# Designing a minibinder against an acyl dehydratase

An exposed β-strand edge poses a double chemical problem: a partner must satisfy its backbone hydrogen bonds while accommodating the nonpolar and charged side chains around it. Our target, an acyl dehydratase from the TACK group, presents such an edge, flanked by helices and an arginine-rich loop.

Target sequence: MAAVAGPSWAAWGEEGPYFEDFRVGDRFWSWPCKTLRESDNTLWTAVTGDSTPLYVDKEYAGRAGHRDTPIHPVLVLALTASLAVRYTSINSMAFLGAEYMRIHKPVYPGDTLCVETEVAYKRESRSRPDTGIVVWVHRAYSQSGELVAEVKRANLVYRRGRAPRWWPVGEGGGKP

Starting binder, 77 residues: NPYYFEVRFFMNFRGMDPEEIIAKIQEEHEKLKEQLKEQGQDPRLASALMLLILLVFLRGDDDSGDDFTEEEFRKIR

Here is the predicted structure of the unmutated complex.
């Protein structure tokens, strides 16, 4: 089986992606995947103050028909986008919105999420010529190949050479 | 039909003063609650979603946003 080249911006040492790197219809996986744990729920509830028993009380969850406390669905949505950031929105000026966020199935401790991204749309910005608009669809799959979540989001992404740089990249610019 | 729940939102603050931004956030929060109720879901998830949207996804200068509209976004397949 021949190796399939990944997107060029995934190579070690690359600073992209930038607006120009995306092509509508491109699909690619993010790396790595993430295995969810009970501690992810514990952290979520501690940070947000959301102690809904479904996510923290295994006796409650069992009586509600779950095999374990499901991972908080908003955390699953957050991971569906955040696992993709390095390959998509890392060089952004702004988040513009999400057309939809969908949960298809519960995710439980021990499940692993892997995210595929599709480039759905792009256009140059007329009001911000150093950027363009990119829309992605992120699809989170479990280790069994089941689709568990989707996020369709839009960002204002810098063109190559236009992202703010303050920390040293390349030859001798800033110094650690 | 087979999904657990689905929510939609749009937040582009370009051209809005602070009072308009606060009103938009409140409006979107109420819309999220209603969307969740219509799906038989806990409307308290709306607060968690709004927090996520505001703290994790909304980064950068709101006044620097593009003229990209909710209508344009909805037309993308």
């Amino acid at each position: 089986m021949a190796a399939v080249a990944g997107p060029s911006w995934a190579a070690w040492g690359e600073e992209g992606p930038y607006f120009e790197d995306f092509r509508v219809g491109d699909r690619f996986w993010s790396w790595p995947c993430k295995t969810l744990r009970e501690s992810d729920n514990t952290l979520w509830t501690a940070v947000t103050g959301d102690s809904t028993p479904l996510y923290v009380d295994k006796e409650y969850a069992g009586r509600a028909g779950h095999r374990d406390t499901p991972i908080h669905p908003v955390l699953v949505l957050a991971l569906t986008a955040s696992l993709a950031v390095r390959y998509t929105s890392i060089n952004s000026m702004a988040f513009l919105g999400a057309e939809y966020m969908r949960i298809h199935k519960p995710v439980y401790p021990g499940d692993t999420l892997c995210v595929e991204t599709e480039v759905a749309y792009k256009r140059e910005s007329r009001s911000r010529p150093d950027t363009g608009i990119v829309v992605w669809v992120h699809r989170a799959y479990s280790q069994s190949g089941e689709l568990v979540a989707e996020v369709k989001r839009a960002n204002l992404v810098y063109r190559r050479g236009r992202a703010p740089r303050w920390w040293p990249v390349g030859e001798g610019g800033g110094k650690p | 039909n087979p999904y657990y729940f689905e929510v939609r939102f749009f937040m582009n603050f370009r051209g809005m003063d602070p009072e308009e931004i606060i009103a938009k956030i409140q409006e979107e929060h109420e819309k999220l609650k209603e969307q969740l109720k219509e799906q038989g879901q806990d409307p308290r998830l709306a607060s968690a979603l709004m927090l996520l949207i505001l703290l994790v996804f909304l980064r950068g200068d709101d006044d620097s946003g593009d003229d990209f509209t909710e209508e344009e976004f909805r037309k993308i397949r």

Every structure and every effect on binding described here comes from computation, with nothing measured. Each mutant is made from the current lead, initially the starting binder, and compared with it. Substitutions are always in the binder.

## The paired strand and the flanking helices

The first mutant combines Val7→Tyr and Phe73→Thr. Val7 pairs its backbone with target Met101 and touches that residue, while Phe73 lies against target Gly97 to Glu99, Val135 and Lys152 to Ala154. The mutant underperforms badly in silico and is dropped. No reliable bound arrangement emerges. Threonine may be too small to replace the ring, or tyrosine may crowd the strand.

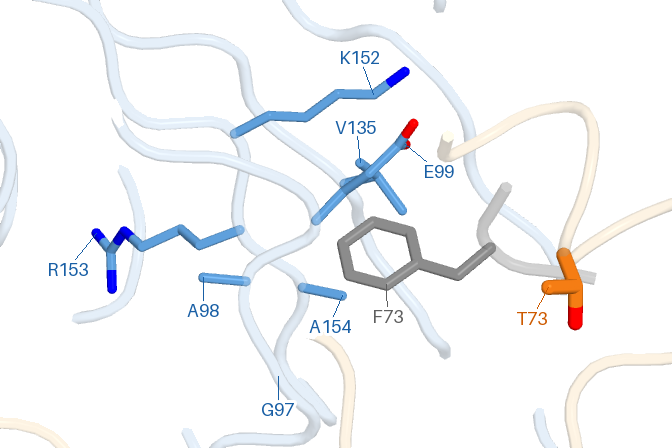
Phe73→Thr beside target Gly97 to Glu99, Val135 and Lys152 to Ala154, with the old side chain gray, the new one orange and target residues blue. Each close-up shows one of several predicted models, with close polar atoms joined by dashes; the discussion ignores those that don't recur across predictions.

Next come Glu6→Lys and Met11→Phe. Glu6 touches target Tyr100 and forms a salt bridge with Arg102; Met11 grazes target Leu96. The pair is predicted to be neutral and is not kept. Lys6 puts a positive charge beside Arg102, but Phe11 gains a backbone hydrogen bond to Leu96 and binder Tyr3 makes extra contacts, which may compensate.

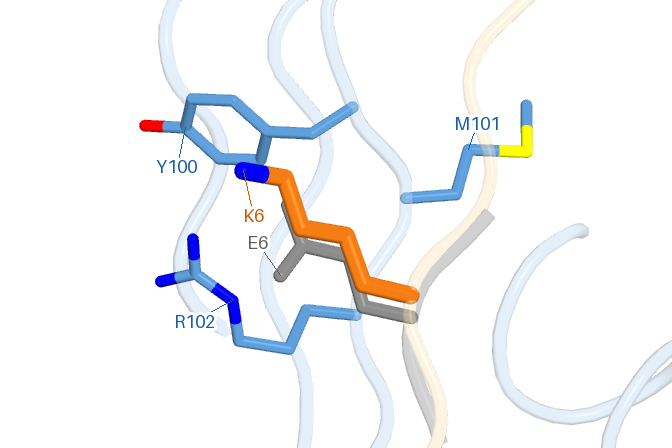
Glu6→Lys beside target Tyr100, Met101 and Arg102.

Leu52→Ile alters a contact with target Val74 and Ala78, while Phe73→Tyr alters the ring lying across the target's strands. Predicted binding is essentially unchanged, and the lead stands. Ile52 additionally reaches target Trp44, and Tyr73 hydrogen-bonds to the target backbone at Glu99, Lys152 and Arg153. Binder Ile76 loses some packing, possibly offsetting those gains.

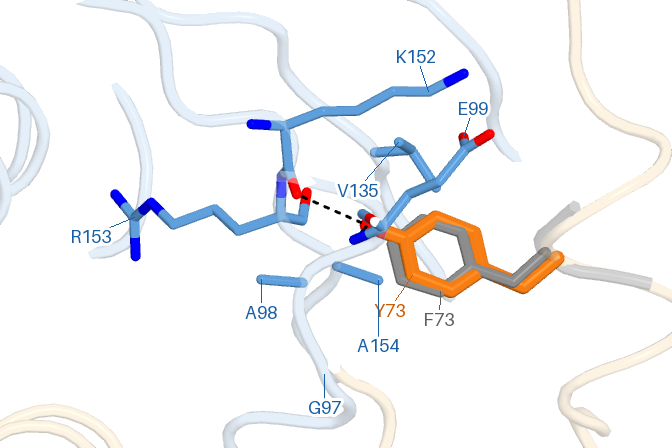
Phe73→Tyr among target Gly97 to Glu99, Val135 and Lys152 to Ala154.

Met11→Leu changes only the strand residue that grazes target Leu96. This mutant outperforms the lead in silico and replaces it. Leu11 merely brushes target Phe95 and Leu96, so local packing explains little. Contacts appear at both ends of the binder, including Asn1 with target His104 and Arg74 with target Glu99, suggesting a subtle reseating.

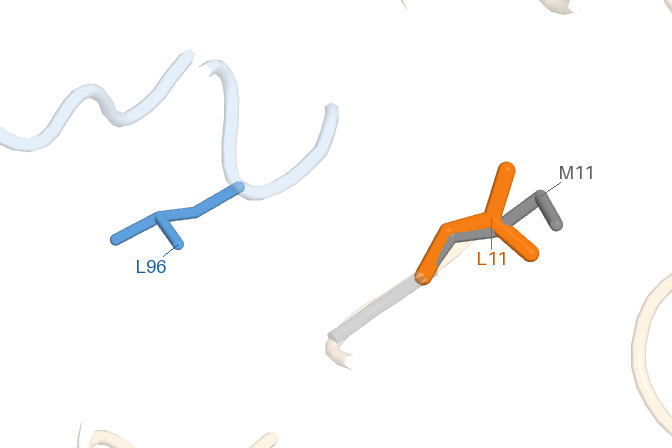
Met11→Leu near target Leu96.

In the binder's second helix, Ala48→Asp replaces a contact with target Val74, and Val56→Met replaces a residue with no persistent partner. Together they are predicted to stabilize the complex, and both are carried forward. Asp48 hydrogen-bonds to target Trp44 and His72, despite the like charge of nearby Asp50, while Met56 reaches target Phe95. Either the polar anchoring or the longer nonpolar side chain could be responsible.

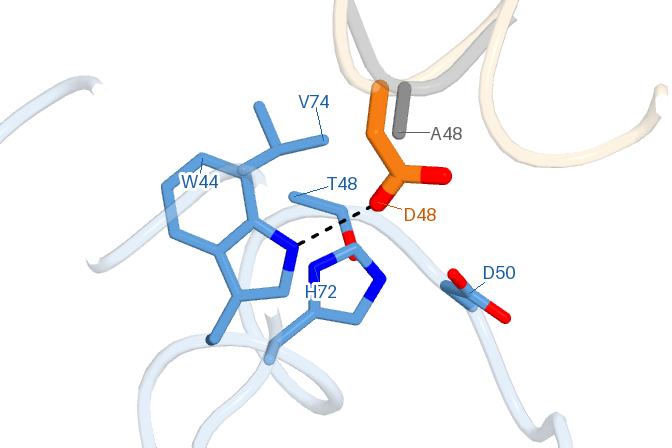
Ala48→Asp among target Trp44, Thr48, Asp50, His72 and Val74.

Arg8→Glu, Leu52→Phe and Phe68→Trp arrive together. Arg8 forms a salt bridge with target Glu99; Leu52 touches target Val74, Leu77, Ala78 and Met101; Phe68 touches target Leu96, Ile133 and Ala154. The predicted effect is strongly negative, and none is retained. The salt bridge disappears, Phe52 keeps only Ala78 and Met101, and Trp68 shifts toward target Tyr121 and Val135. Charge reversal and excess bulk are both plausible causes.

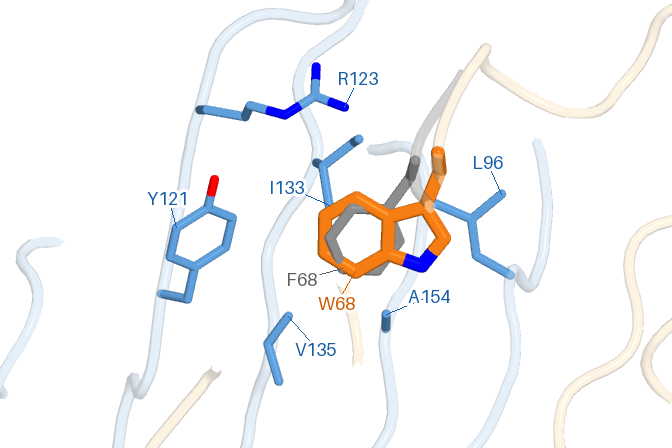
Phe68→Trp near target Leu96, Tyr121, Arg123, Ile133, Val135 and Ala154.

Three aromatics change with Tyr3→Glu, Phe5→Tyr and Phe9→Ile. On the target, Tyr3 touches His66, Ile103, Lys105 and Pro106; Phe5 touches Pro73, Leu77 and Ile103; Phe9 touches Ala98 and Met101. Predicted binding is weaker, so the lead stays. Glu3 retains only Pro106, Tyr5 loses Leu77, and Ile9 hardly reaches the target. The combined loss of packing probably accounts for this.

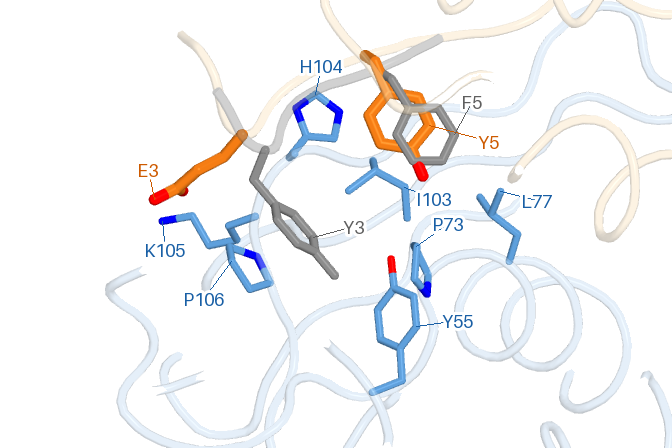
Tyr3→Glu and Phe5→Tyr near target Tyr55, Pro73, Leu77 and Ile103 to Pro106.

## The loops and neighboring positions

Consider Tyr4→Ala, Asp62→Leu and Ser64→Ala. Tyr4 rests against target His104, Asp62 has no lasting partner, and Ser64 touches target Ala94. The combination is predicted to be beneficial and becomes the current lead. Ala4 still touches His104, and Leu62 remains unengaged. Ala64 meets target Met93 and hydrogen-bonds through its backbone to Arg128, while binder Asp66 gains a salt bridge with target Arg123. A better-seated loop is one possible explanation.

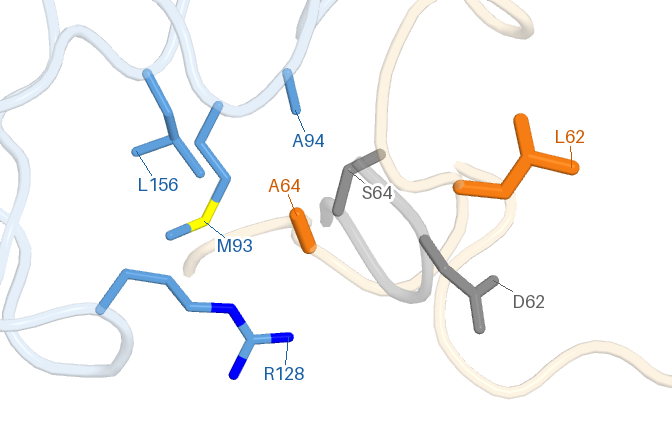
Ser64→Ala and Asp62→Leu near target Met93, Ala94, Arg128 and Leu156.

Ser47→Asp changes a helix position without persistent target contact. Its predicted effect is negligible, and it is left behind. Asp47 also finds no partner, the likely reason that its charge matters little.

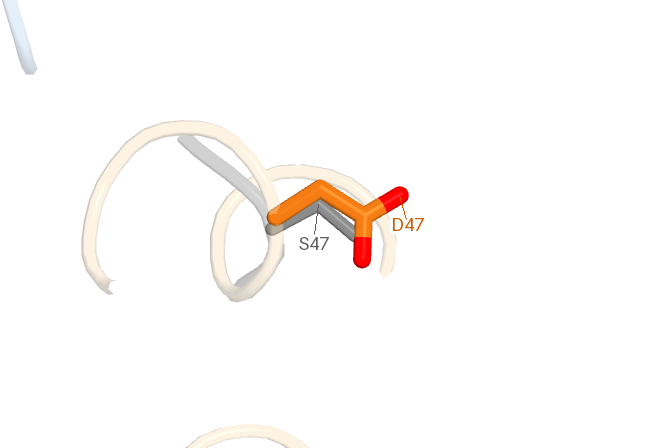
Ser47→Asp, with no target residue close enough to draw.

Tyr3→His is paired with Val7→Glu. Tyr3 now spreads over target His66, Pro70, Pro73, Ile103, Lys105 and Pro106 and hydrogen-bonds to the Ile71 backbone; Val7 pairs with target Met101. The mutant is predicted to be highly deleterious and is discarded. His3 keeps only Pro106, and binder Asp66 loses its salt bridge. Glu7 preserves the backbone pairing, although its charge may suit the nonpolar surroundings poorly.

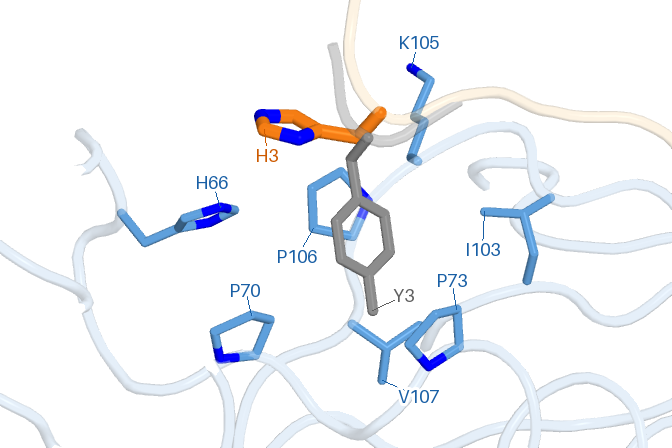
Tyr3→His near target His66, Pro70, Pro73, Ile103 and Lys105 to Val107.

Met56→Ile changes a contact with target Phe95, and Gly60→Val a loop residue skimming target Met93 and Ala94. Predicted binding is much weaker; neither is adopted. Ile56 still meets Phe95 and Val60 makes firmer contact, but binder Leu52 loses target Leu77 and Met101. β-Branching may disturb the helix's fit, or the loop may need glycine's flexibility.

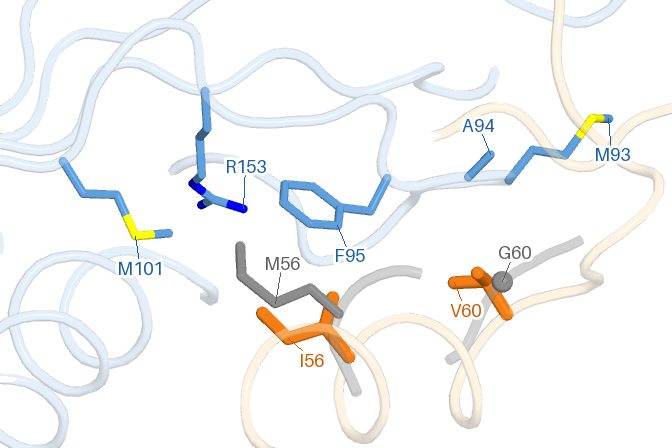
Met56→Ile and Gly60→Val near target Met93 to Phe95, Met101 and Arg153.

## The strand edge and adjoining surfaces

Met56→Ile recurs alongside Ala4→Leu and Glu6→Arg. The original residues touch target Phe95, His104 and Arg102, respectively, the last through a salt bridge. These substitutions are predicted to destabilize the complex severely and are set aside. Leu4 and Ile56 keep their partners, Arg6 faces a like charge, and Leu52 loses the same contacts as before. Since lysine was tolerated at position 6, suspicion falls on the shared Ile56, though it is never tested alone.

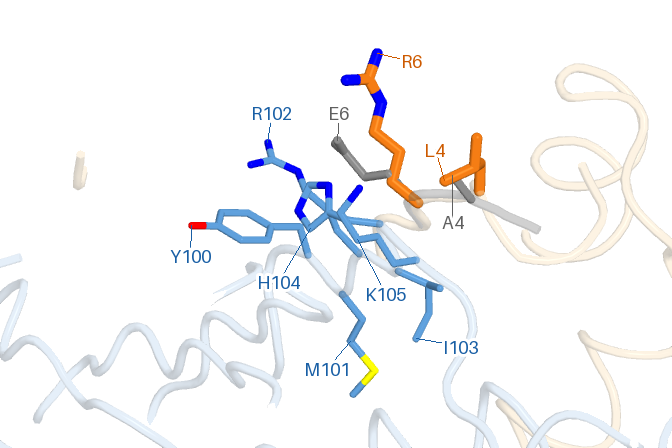
Glu6→Arg and Ala4→Leu along target Tyr100 to Lys105.

Asp63→Met changes a residue whose backbone hydrogen-bonds to target Arg128; Ile76→Phe changes one touching target Ala120, Tyr121, Val135 and Lys152. The mutant matches the lead in silico without displacing it. Met63 loses the hydrogen bond, and Phe76 keeps only Tyr121 and a backbone bond to Lys152. A new bond from the binder's Phe73 backbone to Lys152 may compensate.

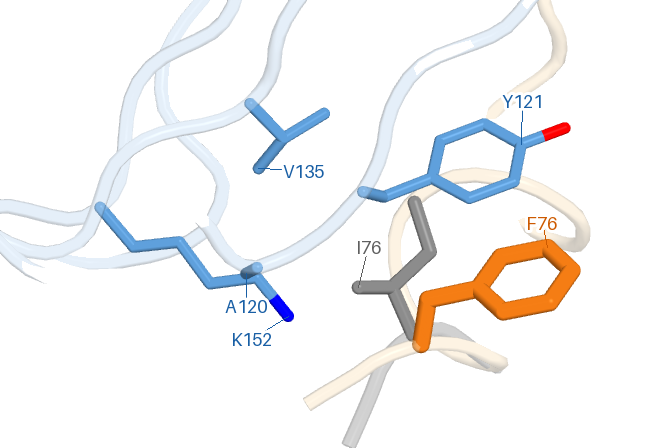
Ile76→Phe near target Ala120, Tyr121, Val135 and Lys152.

Glu6→Pro replaces the salt-bridge partner of target Arg102. It comes with Phe9→Leu, where the old residue touches target Ala98 and Met101 and pairs with the Glu99 backbone. The predicted effect is sharply negative, leaving the lead in place. Pro6 only brushes Met101, and Leu9 pairs with Ala98 but loses the ring's packing. Proline, with its constrained backbone and no amide hydrogen, probably distorts the strand.

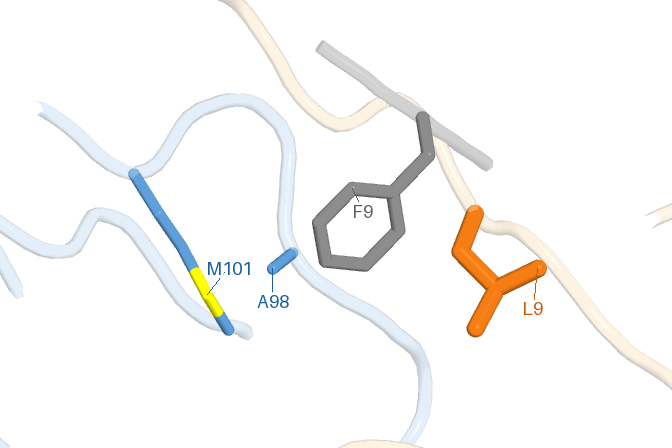
Phe9→Leu beside target Ala98 and Met101.

Phe9→Tyr revisits that ring, together with Leu11→Phe at a glancing contact with target Leu96. The pair is predicted to be neutral and goes no further. Tyr9 only skims target Ala98 and Glu99, and Phe11 skims Leu96. The contacts do not explain why this looser fit is tolerated.

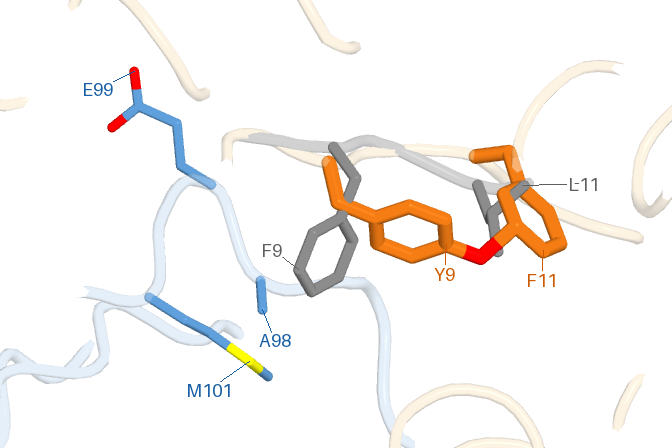
Phe9→Tyr and Leu11→Phe, with target Ala98, Glu99 and Met101.

Glu28→Ile changes a first-helix residue with no stable target partner, while Phe57→Ala removes a ring lying against target Phe95 and Leu96. Predicted binding is stronger, and both substitutions are kept. Ile28 stays out of contact and Ala57 just grazes Phe95, but binder Leu11 now nestles against Phe95 and Leu96 and pairs with the Leu96 backbone. Removing the ring may let the strand settle, although Ile28 could contribute through the binder's fold.

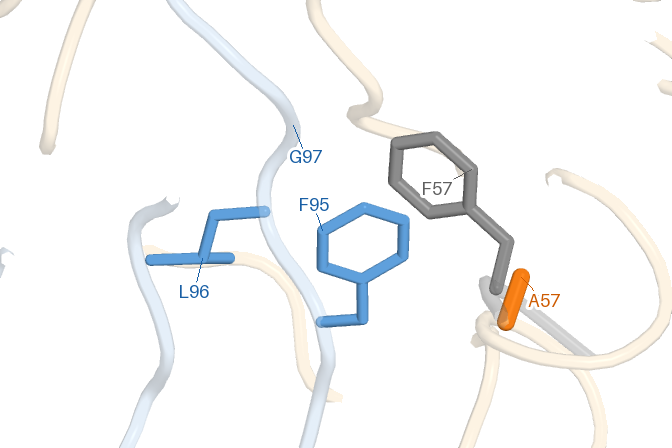
Phe57→Ala beside target Phe95, Leu96 and Gly97.

## The interface as a whole

That last mutant is the best design overall, far outperforming the start in silico, with a confidently predicted interface. It carries Tyr4→Ala, Met11→Leu, Glu28→Ile, Ala48→Asp, Val56→Met, Phe57→Ala, Asp62→Leu and Ser64→Ala.

Final sequence: NPYAFEVRFFLNFRGMDPEEIIAKIQEIHEKLKEQLKEQGQDPRLASDLMLLILLMALRGDLDAGDDFTEEEFRKIR

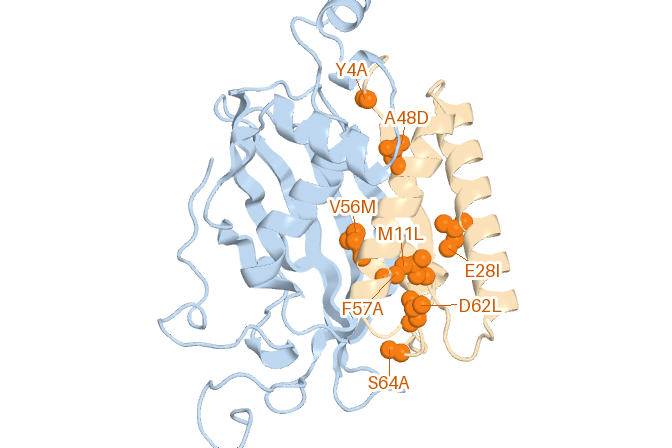
The final complex, with the target pale blue, the binder pale orange and side chains differing from the start as orange spheres.

The predictions favor a binder strand paired along target Leu96 to Ile103. It carries aromatics at positions 3, 5 and 9, valine at 7, leucine at 11 and arginine at 8, opposite target Glu99. In the second helix they favor Asp48 near target Trp44 and His72, a leucine-sized residue at 52, and Met56 with a small neighbor at 57 beside target Phe95. Binder Asp66, Asp67 and Glu72 complement target Arg123, Phe68 covers target Ile133 and Ala154, and position 73 accepts phenylalanine or tyrosine.

The predictions disfavor mutants that shrink the rings at 3, 9 or 73, replace Val7 with tyrosine or glutamate, or put proline in the strand or isoleucine at 56. The same holds for reversing the charge at 8 while enlarging 52 and 68. Each of these warnings rests on combined substitutions, so individual blame remains an inference.